# Refining an antibody against the helical face of a REM-1 domain

The surface covered by this antibody is mostly helical, a strip of hydrophobic side chains bordered by lysines and an arginine, with a short loop at one end. It belongs to the REM-1 domain of a protein kinase C-like protein from *Cochliobolus heterostrophus*. All structures and outcomes here came from computation, not experiment.

Target sequence: KYDTPHLGPRIQLMLTQLEFKLSVEKQYKDGIEKMVRLYQMEGDRKSKQDAEAKRIESNQKIQLLKHSLKRYEDLHVD

Starting antibody Fv: VH: QVELVQSGAEVKKPGESLKISCKGSGYNFPYYPIGWVRQAPGKGLEWMGIILPGASLIRYSPSFQGQVTISADKSISTAYLQWSSLKASDTAMYYCATDLQASTGKRYWGQGTLVTVSS VL: DIALTQPASVSGSPGQSITISCTGTSSNIGGNDEVSWYQQHPGKAPKLMIYDVSKRPSGVSNRFSGSKSGNTASLTISGLQAEDEADYYCSSYDDSHSAYVFGGGTKLTVL

The predicted pose of the binder on its target:
């Protein structure tokens, strides 16, 4: 029985990269949430709508990254 | 190491335009909001506004809305504060600052840019 | 109403403890925990000493502590030293104006 040892390290590299991207995107989301909070009393409806759209986009990226992370975690079976 | 480096001191006349800069390094500049703070000579700190460069989202303090323009060029990790027509009352030290609180609880400040507006 | 009120000056002797107050409203200090304290020596940029009411960034002496009660935040400096002589500013997020606000500043004199 032959193992494919180069696949293990490659999967582990992808897990590390995905975890980093997820961490960074969560930090970006926190910045977006701060901006959304700052538009509550501004009266500029366009700015608030733009910030809300960015928040939705960021949440979608986070969910995609979580799905990808889970998929690679399932491949990283001992 | 995180660093904010601001452009040098400026001496201007009323009515002139001015754009000062704040260059960030050592962190992912577009993903963290960066704010501007004014300090008139012998006076306290005043929050002017904030920008999230990656999203191009800007919020001005009500006191400064319409008085200045905040912008950024994320390709060179630089934020800007700009006046179209300076007044003598714009004489102040201007600081940029960013909040990396989520990672370390630290906030970083530029060294300040002194703007002097006199005839 | 977005102004935070600080005493203009306080003084103390080396080794003493002093407290600087910062009074706001229920829309800022009383309504959220985004309360910070900054130290500023002459000619220098402000330095964060306390965030989120009572937390210290790494590298800040444990002689500095923060708290709040109702609409008033407090910065306490124990074991006062000459290098503590500086201006101190509180800041808070004001929910009703959707803006950050600073106090007017307090000049601390050490003897």
């Amino acid at each position: 029985k032959y193992d494919t040892p180069h696949l293990g390290p490659r999967i582990q590299l992808m897990l590390t990269q995905l975890e980093f991207k997820l961490s960074v995107e969560k930090q970006y989301k926190d910045g977006i949430e701060k901006m959304v909070r700052l538009y509550q009393m501004e009266g500029d409806r366009k700015s608030k709508q733009d910030a809300e759209a960015k928040r939705i986009e960021s949440n979608q990226k986070i969910q995609l990254l979580k799905h990808s992370l889970k998929r690679y975690e399932d491949l990283h079976v001992d | 190491q995180v660093e904010l480096v601001q452009s040098g001191a400026e001496v201007k006349k009323p009515g002139e335009s001015l754009k000062i800069s704040c260059k960030g390094s050592g962190y992912n500049f577009p993903y963290y909001p960066i704010g501007w703070v004014r300090q008139a000579p012998g006076k306290g700190l005043e929050w002017m506004g904030i920008i999230l460069p990656g999203a191009s989202l800007i919020r001005y303090s009500p006191s400064f809305q319409g008085q200045v323009t905040i912008s950024a060029d994320k390709s060179i990790s630089t934020a800007y504060l700009q006046w179209s027509s300076l007044k003598a009352s714009d004489t102040a030290m201007y600081y940029c600052a960013t909040d990396l609180q989520a990672s370390t609880g630290k906030r970083y400040w530029g060294q300040g840019t002194l703007v002097t507006v006199s005839s | 109403d977005i102004a935070l009120t600080q005493p203009a000056s306080v003084s103390g002797s080396p080794g003493q403890s002093i407290t600087i107050s910062c009074t706001g409203t229920s829309s800022n200090i009383g309504g959220n925990d985004e309360v910070s304290w900054y130290q500023q020596h002459p000619g220098k940029a402000p330095k964060l000493m306390i965030y989120d009411v009572s937390k210290r960034p790494s590298g800040v002496s444990n002689r500095f502590s923060g708290s709040k009660s109702g609409n008033t935040a407090s910065l306490t400096i124990s074991g006062l030293q000459a290098e503590d002589e500086a201006d101190y500013y509180c800041s808070s997020y004001d929910d009703s104006h959707s803006a950050y606000v600073f106090g007017g500043g307090t000049k601390l004199t050490v003897l």

Antibody residues are marked HC (heavy chain) or LC (light chain) and numbered sequentially along each chain. Unmarked residues belong to the target.

At the start, HC L52 and HC L57 in CDR-H2 covered the hydrophobic strip around target M35, while CDR-H1 met V24, Q27 and Y28. LC E34 and LC D95 both formed salt bridges with target R37. Each round applied its swaps to the running best and was judged against it.

## Round 1

HC Y32F in CDR-H1 and LC Y93F in CDR-L3 were predicted to be tolerated, leaving the starting design as the running best. Each swap removed a hydroxyl and its hydrogen bond, to target Q27 and the R37 backbone respectively. HC F32 still rested against Q27, and LC F93 against R37 and L38, suggesting that these two hydrogen bonds added little.

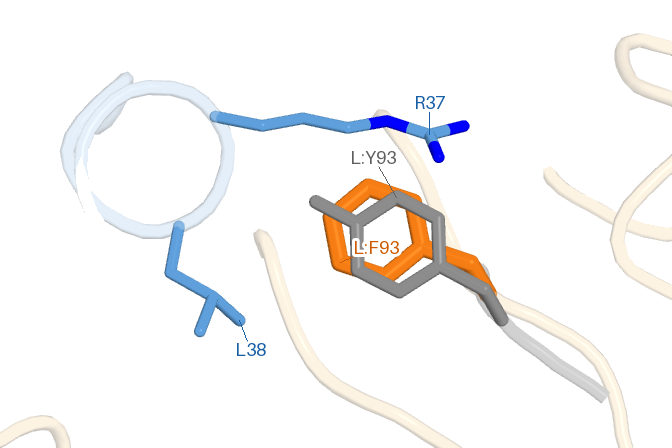
LC Y93F beside target R37 and L38, with the old side chain gray, the new one orange and target residues blue. The close-ups each come from a single predicted structure, whose polar contacts are dashed; the description keeps to bonds found in a majority of the models.

## Round 2

Pairing HC S56G in CDR-H2 with LC E34S in CDR-L1 made no appreciable predicted difference, and neither was kept. HC position 56 had no stable target contact either way. LC S34 gave up the salt bridge to R37, which may have been affordable because LC D95 still paired with that arginine.

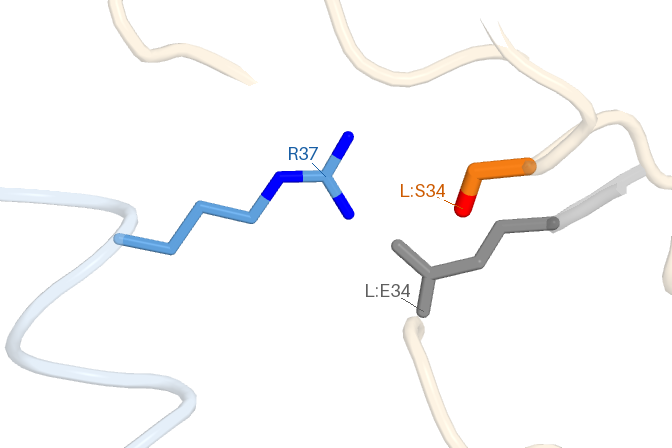
LC E34S beside target R37.

## Round 3

HC A55E and HC R59I in CDR-H2, with LC Y93W and LC S98I in CDR-L3, were predicted to be severely damaging and were discarded. The original residues had touched target Y28, K54 and much of the stretch from R37 to M41, with HC R59 hydrogen-bonding to the L38 backbone. The variant could not be placed reliably on the target, so its contacts cannot identify a culprit.

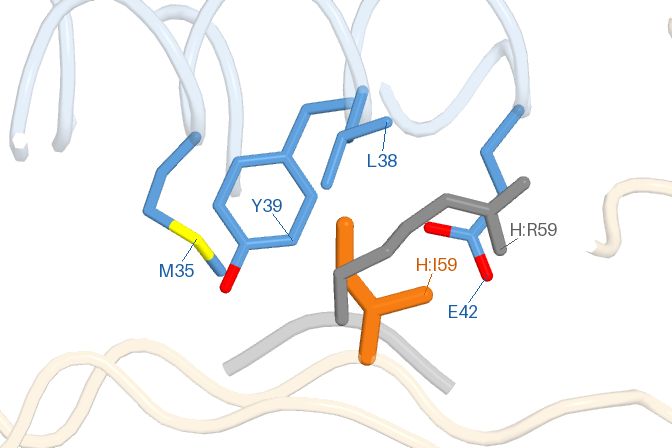
HC R59I with target M35, L38, Y39 and E42.

## Round 4

Two CDR-H3 swaps, HC L100P and HC A102S, were predicted to be damaging and were dropped. Neither position held a steady target contact before or after, yet CDR-H2 lost contacts with Y28 and K34. Proline restricts the backbone and might have shifted neighbouring loops, but the contacts offer no direct explanation.

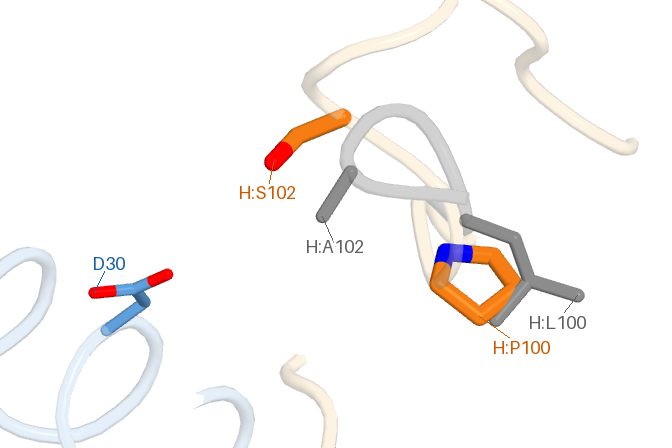
HC L100P and HC A102S with target D30.

## Round 5

For HC Y31R in CDR-H1 plus HC A55Q, HC L57M and HC I58M in CDR-H2, the prediction was heavy damage, so the starting design stayed. HC Y31 had lain against V24 and Y28, and HC L57 against M35, Y39 and A51. Longer, more flexible side chains may have fitted this surface poorly, although no dependable model of the complex emerged to show it.

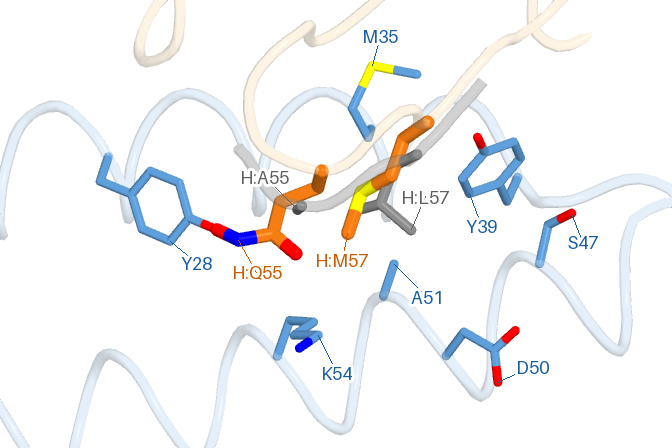
HC L57M and HC A55Q with target residues including Y28, M35, Y39, A51 and K54.

## Round 6

HC Y32F, HC A102S, LC Y93I and LC D95G together were predicted to be strongly damaging and were rejected. HC F32 and LC I93 retained their packing partners, while HC S102 made no steady contact. In CDR-L3, LC G95 lost the salt bridge to R37 and only grazed M41. HC R59 also lost its hydrogen bond to L38. Removing an acid beside the arginine is a plausible cause, though that swap was never tested alone.

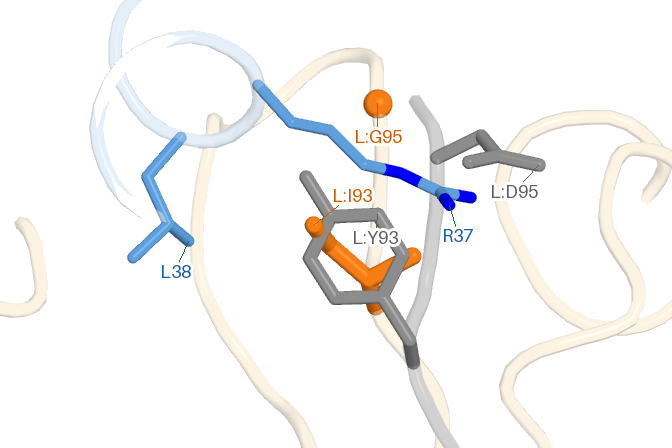
LC Y93I and LC D95G beside target R37 and L38.

## Round 7

HC Y32F, HC G54F, HC A102S and LC Y93F together were predicted to be advantageous, and all four entered the running best. In CDR-H2, HC G54 had offered target Y28 only a backbone hydrogen bond, whereas HC F54 laid a ring against it. HC S102 just brushed K34, and the other two swaps kept their packing as in round 1. Extra coverage of Y28 could explain the gain, but this round did not separate the four effects.

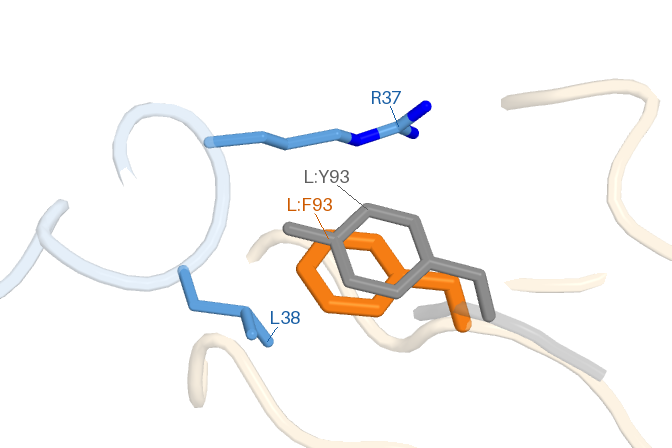
LC Y93F with target R37 and L38.

## Round 8

On its own, HC F54I was predicted to be tolerated, with no gain to carry forward. Isoleucine still leaned on Y28, while several surrounding contacts came and went. An aromatic ring therefore seemed unnecessary at this position.

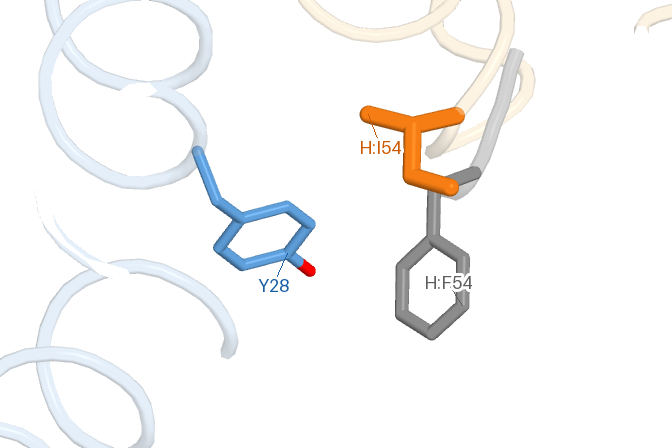
HC F54I beside target Y28.

## Round 9

The single swap LC E34Y was predicted to be damaging, so glutamate stayed. Tyrosine scarcely reached R37, and the arginine lost both salt bridges as well as its contact with LC F93. Since serine had been tolerated here in round 2, losing this one charge seems an insufficient explanation. The bulky ring more likely disturbed the neighbouring light-chain contacts.

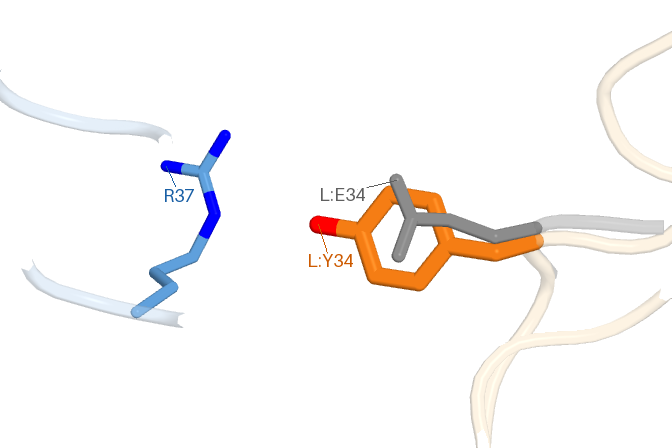
LC E34Y beside target R37.

## Round 10

Combining HC P33L in CDR-H1 with HC R107D in CDR-H3 was predicted to be advantageous, and both were carried forward. Proline had touched only target G31, while leucine also reached K34 and M35. A glycine leaves a hollow on a helix surface, which a larger hydrophobic side chain can fill. HC position 107 had no steady target contact in either form, but an indirect contribution from its charge reversal cannot be excluded.

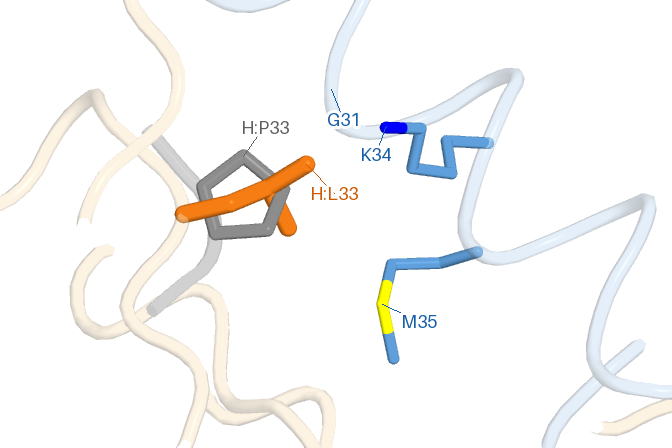
HC P33L with target G31, K34 and M35.

## Round 11

HC F54R was predicted to be slightly advantageous and joined the running best. Arginine preserved the contact with Y28, as its long chain and flat guanidinium group can both lie against a ring. It also brought a positive charge near target K61, which would normally be unfavorable. LC S98 gained a contact with Q40, but the contacts do not clearly account for the small benefit.

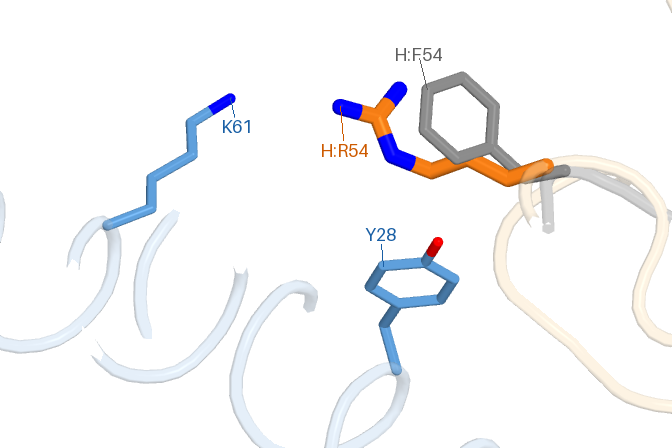
HC F54R with target Y28 and K61.

## Round 12

The prediction for HC I50F in CDR-H2 with LC Y100L in CDR-L3 was neutral, and the running best stood. HC F50 added L38 to its existing contact with M35, while the smaller LC L100 nearly let go of L38. These changes may have offset each other, as may new CDR-H3 hydrogen bonds and the loss of a salt bridge between HC R59 and target D44.

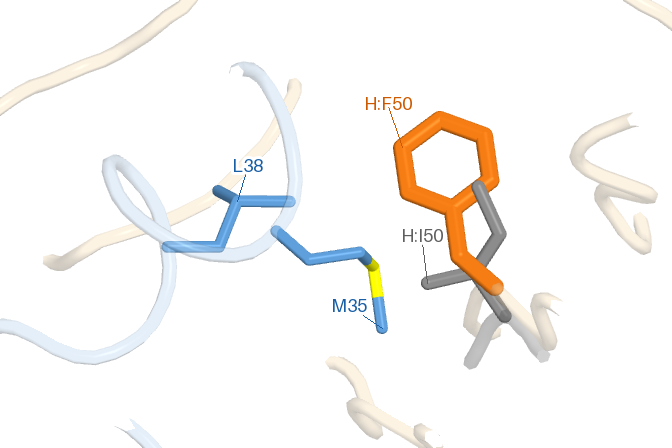
HC I50F beside target M35 and L38.

## Round 13

HC Q101E in CDR-H3 was predicted to be tolerated but was not adopted. Glutamine had only skimmed Q27 and K34, and glutamate skimmed Q27 alone. The new acid formed no salt bridge with K34, consistent with a peripheral position that contributed little.

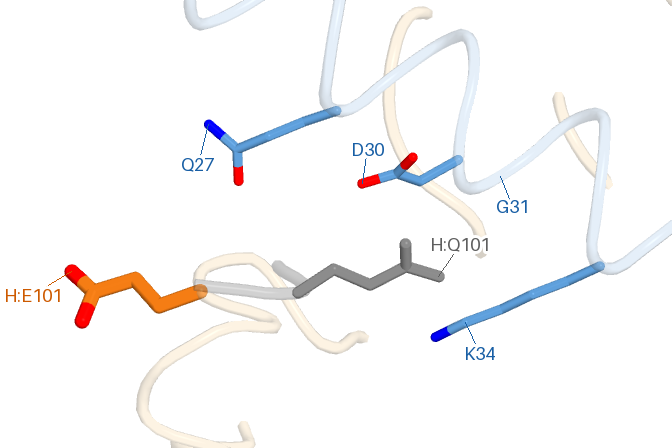
HC Q101E with target Q27, D30, G31 and K34.

## Round 14

Restoring the original residue with HC R54G was predicted to be damaging, so arginine remained. Backbone hydrogen bonds to Y28 returned at HC G54 and HC A55, but the arginine's packing on Y28 vanished and HC L52 lost M35. Read alongside the phenylalanine and isoleucine variants, this suggests that a substantial side chain against Y28 was worth more than those hydrogen bonds.

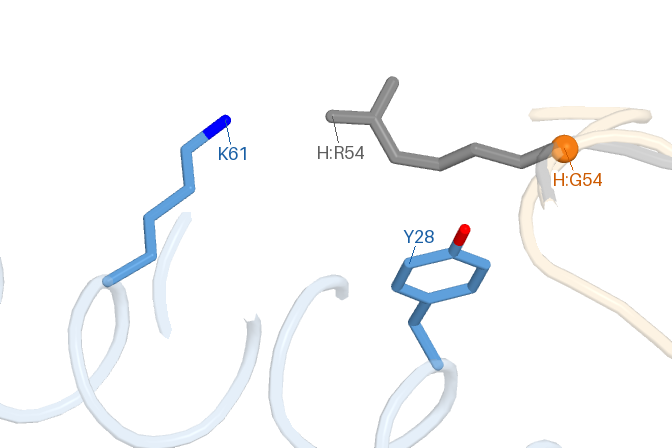
HC R54G with target Y28 and K61.

## Round 15

HC N28P in CDR-H1, with the reversions HC F32Y, HC R54G and LC F93Y, was predicted to be tolerated, and the running best was unchanged. HC P28 settled against F20 and V24, which asparagine had barely reached. LC Y93 regained its hydrogen bond to the R37 backbone, and HC Y32 stayed against Q27. Because HC R54G alone had been damaging, the other swaps apparently compensated, perhaps through the proline's hydrophobic contacts.

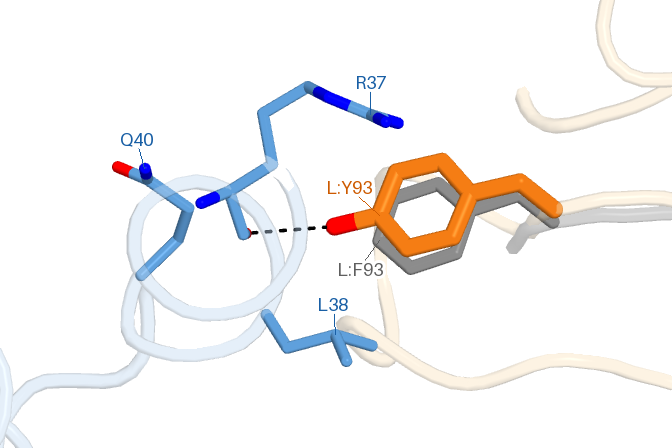
LC F93Y with target R37, L38 and Q40.

## Round 16

HC I50N, HC R54S, HC L100T and LC E34Y were predicted to be damaging as a set and were not kept. HC N50 touched M35 and L38, HC S54 still met Y28, and HC T100 had no lasting contact. LC Y34 replaced the salt bridge to R37 with a hydrogen bond, while LC F93 lost L38. That tyrosine had already been damaging alone, though a polar asparagine on the hydrophobic strip or a smaller side chain on Y28 may also have carried a cost.

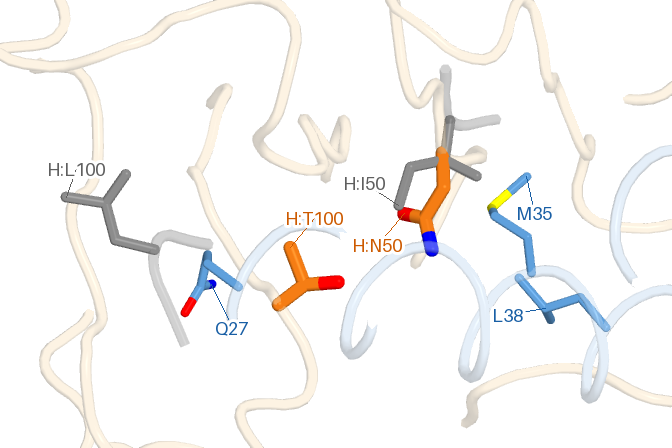
HC I50N and HC L100T with target Q27, M35 and L38.

## The final design

The best design overall was the one from round 11, predicted to be far better than the start. It carried HC Y32F, HC P33L, HC G54R, HC A102S, HC R107D and LC Y93F.

Final sequence: VH: QVELVQSGAEVKKPGESLKISCKGSGYNFPYFLIGWVRQAPGKGLEWMGIILPRASLIRYSPSFQGQVTISADKSISTAYLQWSSLKASDTAMYYCATDLQSSTGKDYWGQGTLVTVSS VL: DIALTQPASVSGSPGQSITISCTGTSSNIGGNDEVSWYQQHPGKAPKLMIYDVSKRPSGVSNRFSGSKSGNTASLTISGLQAEDEADYYCSSFDDSHSAYVFGGGTKLTVL

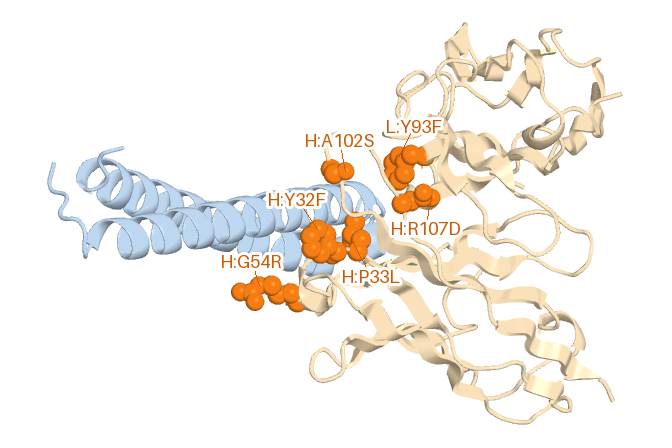
The whole final complex, with the target pale blue, the antibody pale orange and side chains that differ from the start as orange spheres.

## What this target wants from a binder

The predictions favored hydrophobic coverage of the helix around target G31 and M35, supplied by HC L33, HC I50, HC L52 and HC L57, although HC L33 was only introduced together with HC D107. Target Y28 was covered in part by HC Y31 and HC position 54, where phenylalanine and isoleucine performed alike and arginine was slightly ahead.

Around that core, the favored design paired charges: LC E34 with R37, HC D99 with K34, and HC R59 with D44. Aromatic rings at LC positions 93 and 100 covered L38, while the hydroxyls at HC position 32 and LC position 93 appeared optional.

The predictions argued against an uncompensated glycine at HC position 54 and against tyrosine at LC position 34. Removing LC D95, placing proline at HC position 100 and replacing several CDR-H2 contacts among HC positions 55 to 59 also warrant caution, although each was seen only within a damaging combination.